# Nanobody mutations against a YdhG-like domain-containing protein

Our target was a YdhG-like domain-containing protein from Clostridia.

Target sequence: MGAASVPEYVASLNEEQQRHIRAFIGFMNTEFPQLTNKISFSMPMWLVGKKMNEGYVAISAAKNHFSIHFSDEAFLNGLAESLPACKKGKRCINIKYGDEKSLHVVEESISDFLKLYHS

Starting nanobody, numbered sequentially along the chain: QVQLVESGGGLVQAGGSLRLSCAASGSIFSRNRMGWYRQAPGKQRELVAAIRSYGSPLYADSVKGRFTISRDNAKNTVYLQMNSLKPGDTAVYYCNLKLYIDDDAPEYWGQGTQVTVSS

Structure prediction before any mutation:
């Protein structure tokens, strides 16, 4: 069914998906080593605390885009206003593979997102 | 596969300025972070400034307002303009490159360049 680990999740993806997901994982683990990375809801998730209700960022791969998920809806709504060309889900923003400008806007916003939860 | 060459270190009086350069050569993936760390004798290596291939610069509190990091993506070169130097800035300065190409995010270091600020 779902992957039991982040490496298993990545291995289940096609080559293009793997390239983008691996790069994001590397970015998150390098820039935010204090966060715990594990599988939750069948996707790679970075937890601020020990449980999801204490804050998270997550990523999931789809056929033509990947989704970056944020645990705070108000934060996501504000981020989405700066990315009007990206489709927004309930708690995620969709980034087409190869849209590096949108990806970098999201990546730069993650430190601001984390400030919502504590230093 | 990646080599970093620093230049621009030296001896300078307090209040003076120096400009460090670091050129990266080899297989440089376009999503990366370049930066400068420093280490004084008997102290831990600390981040001074960093800048991603896209995005805003990041500075240590101790150097904000005095140091400016910039980069030339076409040359894969990062610069550190150090103004208003203080004796406490004396350290070996290391160029650093992180590649966001996979989940290990390969990291590379220069050999270091000495900066000495006399009182």
């Amino acid at each position: 069914m779902g992957a039991a680990s982040v490496p298993e999740y990545v291995a289940s993806l096609n080559e293009e998906q793997q390239r983008h997901i691996r790069a994001f994982i590397g970015f998150m683990n390098t820039e935010f080593p204090q966060l715990t990375n594990k599988i939750s809801f069948s996707m790679p998730m970075w937890l601020v605390g020990k449980k999801m209700n204490e804050g998270y960022v997550a990523i999931s791969a789809a056929k033509n885009h990947f989704s970056i998920h944020f645990s705070d809806e108000a934060f996501l709504n504000g981020l989405a206003e700066s990315l009007p060309a990206c489709k927004k889900g309930k708690r995620c923003i969709n980034i087409k593979y190869g849209d590096e400008k949108s990806l970098h806007v999201v990546e730069e916003s993650i430190s601001d997102f984390l400030k919502l939860y504590h230093s | 596969q990646v080599q970093l060459v620093e230049s621009g270190g030296g001896l300078v009086q307090a209040g003076g300025s120096l400009r460090l350069s670091c050129a990266a050569s080899g297989s440089i993936f376009s999503r990366n972070r370049m930066g400068w760390y420093r280490q004084a004798p008997g102290k831990q290596r600390e981040l001074v400034a960093a800048i991603r291939s896209y995005g805003s610069p990041l500075y240590a509190d101790s150097v904000k307002g005095r140091f400016t990091i910039s980069r030339d993506n076409a040359k894969n070169t990062v610069y550190l303009q150090m103004n208003s130097l203080k004796p406490g800035d004396t350290a070996v300065y290391y160029c650093n490159l992180k590649l966001y190409i996979d989940d290990d995010a390969p990291e590379y270091w220069g050999q270091g360049t000495q900066v000495t600020v006399s009182s």

Every structure here was computed, and every effect on binding is a judgment drawn from a predicted interface, not a measurement.

## Arg33Asp

We begin in the binder's CDR1 with Arg33Asp, which was predicted to bind far worse than the starting design. Arg33 had rested against the target's Glu31 and formed a salt bridge with it. With aspartate there, no reliable binding pose emerged. The likely reason is that a long, positive side chain had given way to a short, negative one, facing another negative charge. We kept the starting design as the running best.

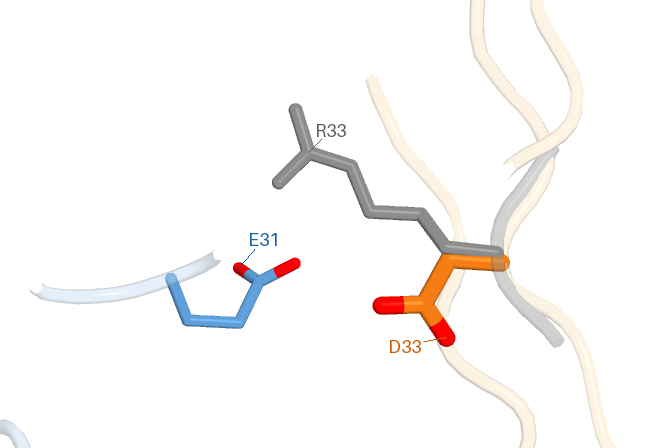
Arg33Asp near the target's Glu31, with the variant laid onto the earlier design's pose, the old side chain in gray, the new one in orange and target residues in blue. The close-ups each come from a single predicted structure, whose polar contacts are dashed; the text follows the consensus of the predictions, so the two can differ.

## Tyr54Ser

Over in CDR2, Tyr54Ser was predicted to be harmless, leaving binding about the same. The tyrosine had packed on the target's His104, whereas the serine touched the target's Glu108 and hydrogen bonded to it. The binder's Ser56 also gained a hydrogen bond to Glu108, while its Arg52 and Asp103 picked up packing on the target's Glu31 and Arg22, respectively. These gains may have balanced the loss of the ring. Tyr54 stayed.

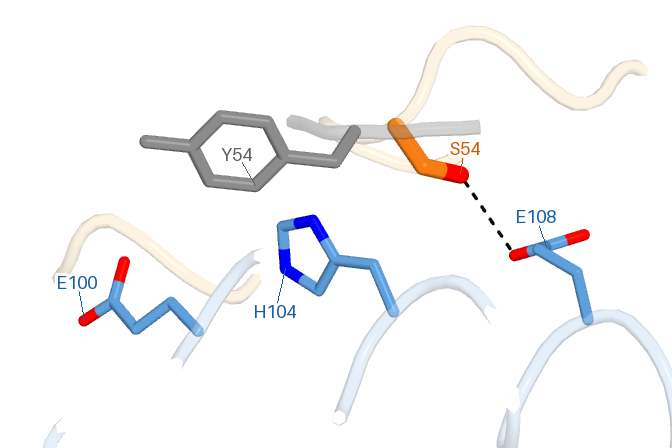
Tyr54Ser with the target's Glu100, His104 and Glu108.

## Ser30Lys and Tyr100Ile

This variant paired Ser30Lys in CDR1 with Tyr100Ile in CDR3, and it was predicted to weaken binding severely. The binder's Ser30 had only grazed the target's Glu100. Its Tyr100, though, had lain across the target's Phe27, Thr30 and Glu31 and hydrogen bonded to that glutamate. After the change, the complex could not be modelled with confidence. Isoleucine has neither a broad ring nor a hydroxyl, so it is the natural suspect, but we cannot clear the lysine. Both were dropped.

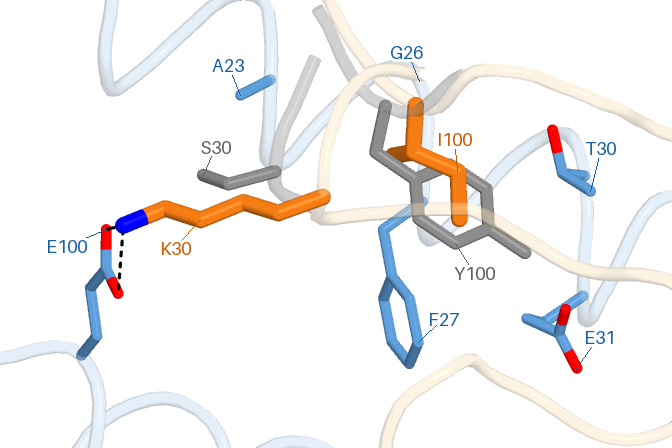
Tyr100Ile and Ser30Lys with the target's Ala23, Gly26, Phe27, Thr30, Glu31 and Glu100.

## Ala105Thr

With Ala105Thr in CDR3, the nanobody was predicted to bind better. Alanine had packed on the target's Gly26, while threonine made only light contact with Gly26 and the target's Thr30. The binder's Asp103 also gained packing on the target's Arg22. Glycine leaves an open patch on a helix, which a slightly larger side chain might cover, although such faint contacts do not fully explain the gain. This variant became the running best.

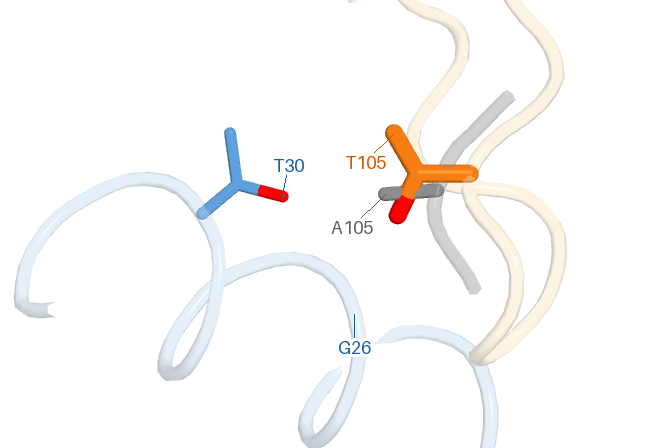
Ala105Thr beside the target's Gly26 and Thr30.

## Arg31Met

Back in CDR1, Arg31Met was predicted to be very harmful. The binder's Arg31 had packed on the target's Leu103 and His104 and made a salt bridge with its Glu107. The methionine variant found no convincing pose. Notice that methionine keeps a long, flexible chain but gives up the polar tip, which suggests that Glu107 needed a hydrogen bond donor at this position. The mutation was discarded.

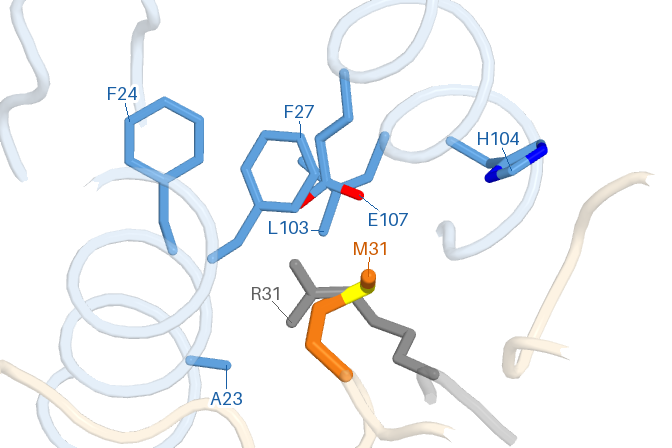
Arg31Met with the target's Ala23, Phe24, Phe27, Leu103, His104 and Glu107.

## Gly55Thr and Lys98Met

Combining Gly55Thr in CDR2 with Lys98Met in CDR3 gave a nanobody predicted to bind much worse. Gly55 had just brushed the target's Glu108, and Lys98 had packed on the target's Thr30. With both replaced, the binder's placement became uncertain. Glycine allows backbone turns that threonine resists, and methionine removes a positive charge from a binder facing several glutamates. Either could have mattered, and neither was carried forward.

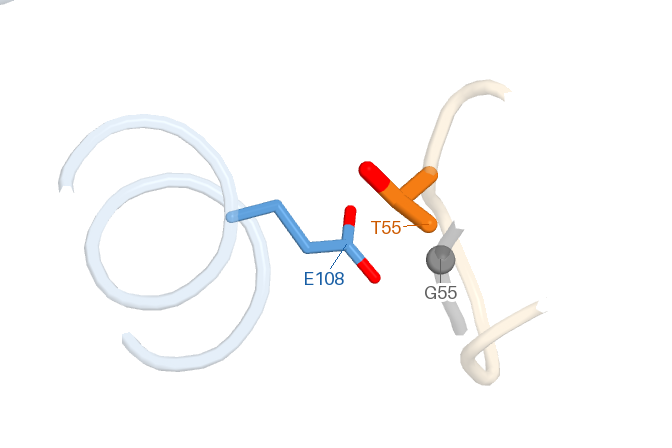
Gly55Thr near the target's Glu108.

## Ser56Ala and Tyr100Thr

Next came Ser56Ala in CDR2 with Tyr100Thr in CDR3, a pair predicted to weaken binding sharply. Ser56 had hydrogen bonded to the target's Glu108 through its backbone, and Tyr100 had its packing on the target's Phe27, Thr30 and Glu31, plus the hydrogen bond to Glu31. No dependable pose remained. Alanine could in principle preserve a backbone bond, whereas threonine, despite its hydroxyl, cannot match tyrosine's reach. That points toward Tyr100 again, though it was never changed alone. The running best stood.

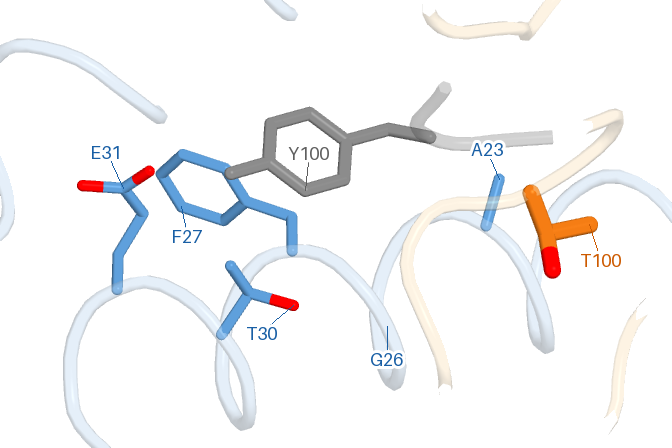
Tyr100Thr with the target's Ala23, Gly26, Phe27, Thr30 and Glu31.

## Arg31His

Arg31His, in CDR1, was predicted to strengthen binding. The histidine gave up arginine's packing on the target's Leu103 but still rested on the target's His104, and it exchanged the salt bridge to the target's Glu107 for a hydrogen bond. Now compare that with methionine. A full positive charge was apparently unnecessary, provided the side chain could donate a hydrogen bond. The compact ring may also have been easier to hold in place than a flexible arginine. His31 joined Thr105 in the running best.

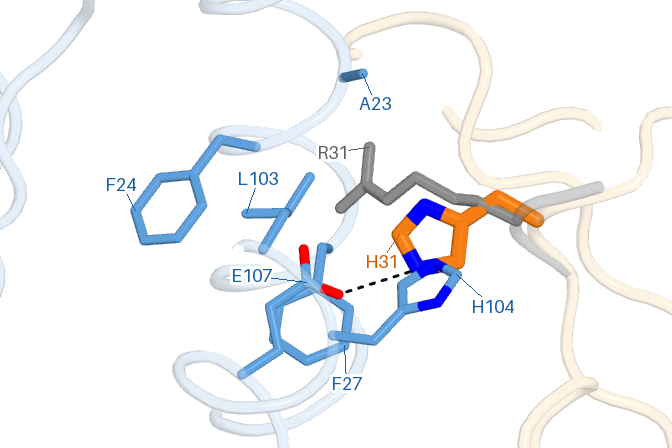
Arg31His with the target's Ala23, Phe24, Phe27, Leu103, His104 and Glu107.

## Ser56Thr and Thr105Val

Together, Ser56Thr in CDR2 and Thr105Val in CDR3 were predicted to leave binding essentially unchanged. In the running best, Ser56 hydrogen bonded to the target's Glu108, and Thr105 now hydrogen bonded to the target's Thr30 and to the backbone of its Gly26. In the variant, Thr56 scarcely reached Glu108, and Val105, which has threonine's shape without the hydroxyl, simply packed on Gly26. Either those hydrogen bonds were worth little, or the mutations offset each other. The pair was not adopted.

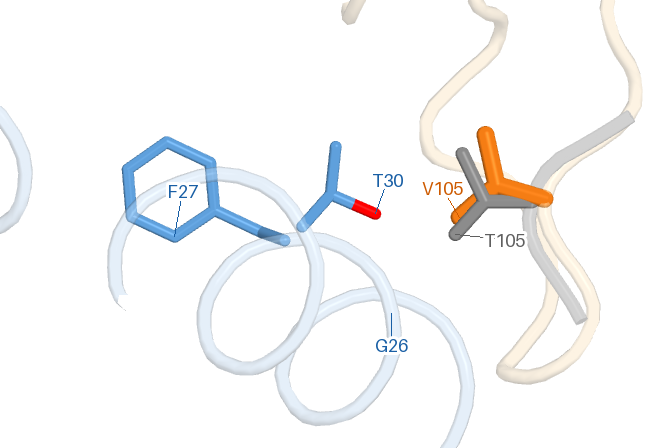
Thr105Val beside the target's Gly26, Phe27 and Thr30.

## Ser56Thr

On its own, Ser56Thr was predicted to bind worse. Serine's hydrogen bond to the target's Glu108 became a bond from threonine's backbone, and the binder's Arg33 gained packing on the target's Glu31. Those contacts offer no clear cause, though a side chain that branches so near the backbone may sit awkwardly in this loop. The result also hints that Val105 had compensated for Thr56 in the previous variant. We kept Ser56.

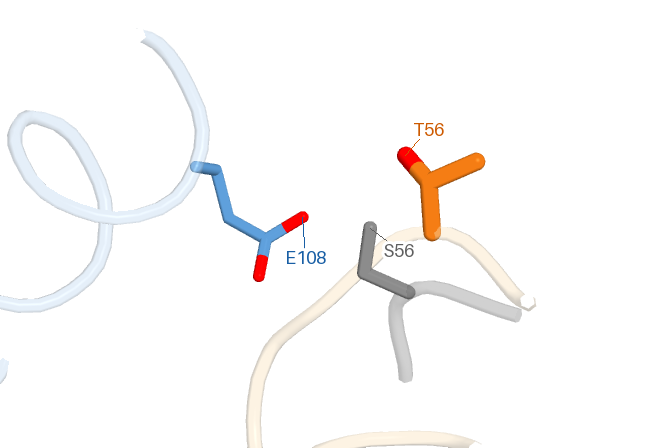
Ser56Thr next to the target's Glu108.

## Phe29Pro and Thr105Val

The combination of Phe29Pro in CDR1 and Thr105Val in CDR3 was predicted to be helpful. Neither phenylalanine nor proline made steady contact with the target, so any effect from position 29 was probably indirect, perhaps a stiffening of CDR1. Valine again traded threonine's hydrogen bonds for packing on the target's Gly26. The binder's Tyr100 gained packing on Gly26 too, and its Arg33 on the target's Glu31. A small nonpolar group plausibly suits the exposed glycine, but we cannot assign the gain to either mutation. Both entered the running best, alongside His31.

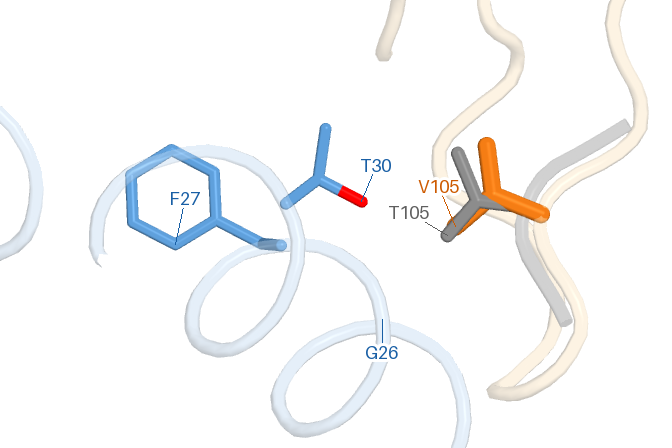
Thr105Val against the target's Gly26, Phe27 and Thr30.

## Asp103Phe

For Asp103Phe in CDR3, the prediction was that binding would hardly change. Aspartate had packed on the target's Arg22 and Ile25, with a backbone-to-backbone hydrogen bond to Arg22. Phenylalanine kept the packing and reached the target's Val10, but lost that bond. Meanwhile, the binder's His31 gained packing on the target's Glu107, and its Tyr100 lost packing on the target's Gly26. Extra hydrophobic contact seems to have done no more than cover the losses, and Asp103 remained.

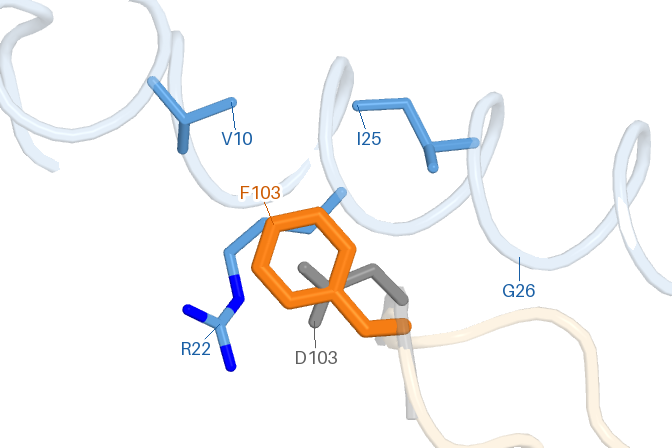
Asp103Phe with the target's Val10, Arg22, Ile25 and Gly26.

## Ser56Asn

Returning to CDR2, Ser56Asn was predicted to be neutral. In this running best, Ser56 bonded to the target's Glu108 through its backbone, and asparagine did the same. Threonine had also made that bond, so the bond alone cannot explain their different outcomes. Asparagine branches farther from the backbone, which may be why it was tolerated. Serine was retained.

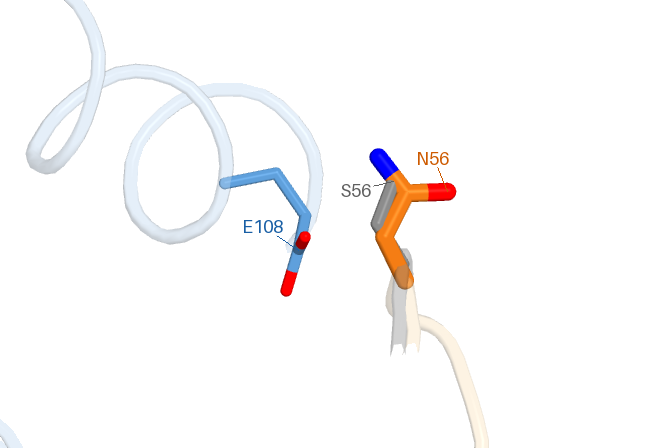
Ser56Asn next to the target's Glu108.

## Ile101Leu and Asp102Asn

The neighboring CDR3 mutations Ile101Leu and Asp102Asn were predicted to do serious harm to binding. Ile101 had lightly touched the target's Arg19 and Ala23, and Asp102 had formed a salt bridge with the target's Arg22. The variant had no well-defined pose. Asparagine lacks the charge that bridge requires, which is a tempting explanation, but leucine's different branching could also have disturbed the loop. We kept neither.

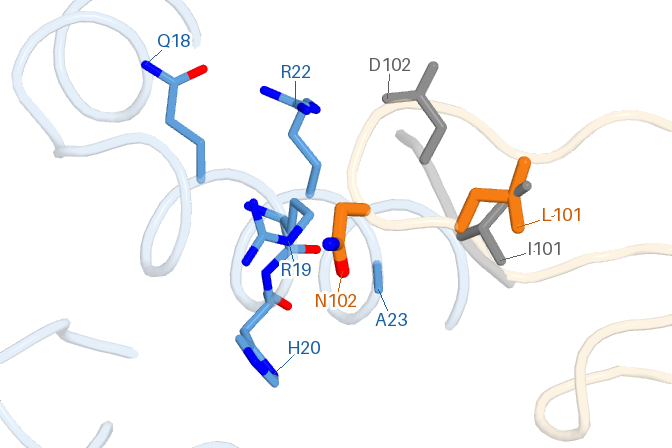
Asp102Asn and Ile101Leu with the target's Gln18, Arg19, His20, Arg22 and Ala23, the variant laid onto the earlier design's pose.

## Ile101His

Binding was predicted to be far weaker with Ile101His alone. In place of isoleucine's glancing contact with the target's Arg19 and Ala23, there was no trustworthy pose at all. So little contact does not account for so large an effect. Perhaps isoleucine's branched, nonpolar shape supported CDR3 in a way that a polar ring could not. Ile101 stayed.

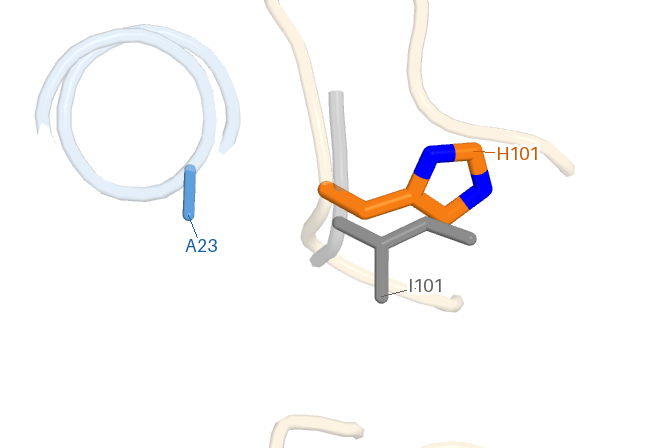
Ile101His near the target's Ala23.

## Ile101Pro

Ile101Pro was predicted to bind far worse than the running best. The same light contact with the target's Arg19 and Ala23 again gave way to an unresolved pose. Proline is nonpolar, but it restricts the backbone and removes an amide hydrogen. Together with histidine, it suggests that this position depended on shape, and it warns us against blaming the earlier pair solely on Asp102Asn. The running best was unchanged.

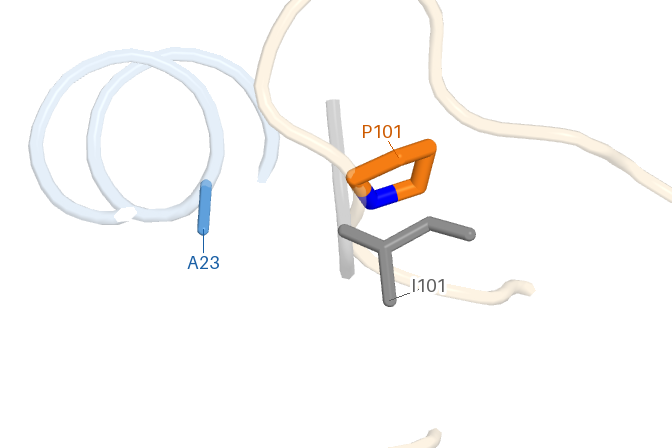
Ile101Pro near the target's Ala23, with the variant laid onto the earlier design's pose.

## What this target wants from a binder

The best design overall carried Phe29Pro, Arg31His and Ala105Val, the last reached by way of threonine. It had a confidently modelled interface and was predicted to bind far better than the start.

Final sequence: QVQLVESGGGLVQAGGSLRLSCAASGSIPSHNRMGWYRQAPGKQRELVAAIRSYGSPLYADSVKGRFTISRDNAKNTVYLQMNSLKPGDTAVYYCNLKLYIDDDVPEYWGQGTQVTVSS

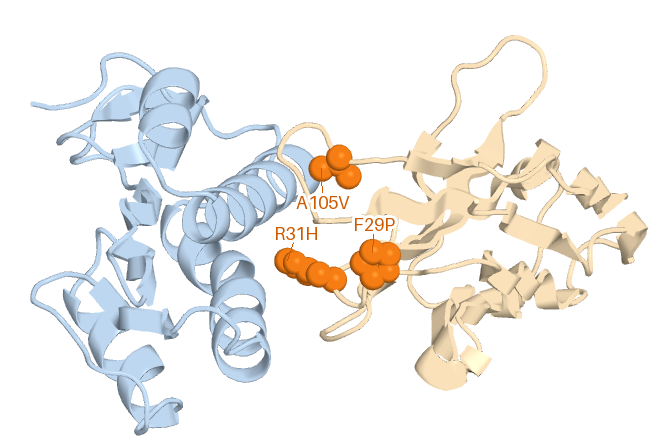
The whole final complex, with the target in pale blue, the binder in pale orange and the side chains that differ from the start as orange spheres.

The predictions favored positive charges and hydrogen bond donors facing the glutamates on the target's helices. The binder's Arg33 formed a salt bridge with Glu31, and its Arg52 bridged to both Glu31 and Glu108. Position 31 of the binder needed a donor for the target's Glu107, with histidine preferred over arginine. Its Tyr54 covered the target's His104 and also bonded to Glu107, although serine was tolerated. At position 56, serine or asparagine suited the backbone bond to the target's Glu108.

Along CDR3, the favored arrangement placed the aromatic Tyr100 across the target's Gly26, Phe27, Thr30 and Glu31, with Lys98 on Thr30 and the acidic Asp102 paired with the target's Arg22. Position 103 accepted aspartate or phenylalanine. At position 105, the predictions favored a small branched side chain over the target's Gly26, with valine in the best design, accompanied by Pro29 in CDR1.

They argued against aspartate at binder position 33, methionine at 31, threonine at 56, and histidine or proline at 101. Replacing Tyr100, Gly55, Lys98 or Asp102 also looked risky, though each was changed only in a pair. And they favored keeping Ile101, which shows that a residue can hardly touch the target and still matter greatly to predicted binding.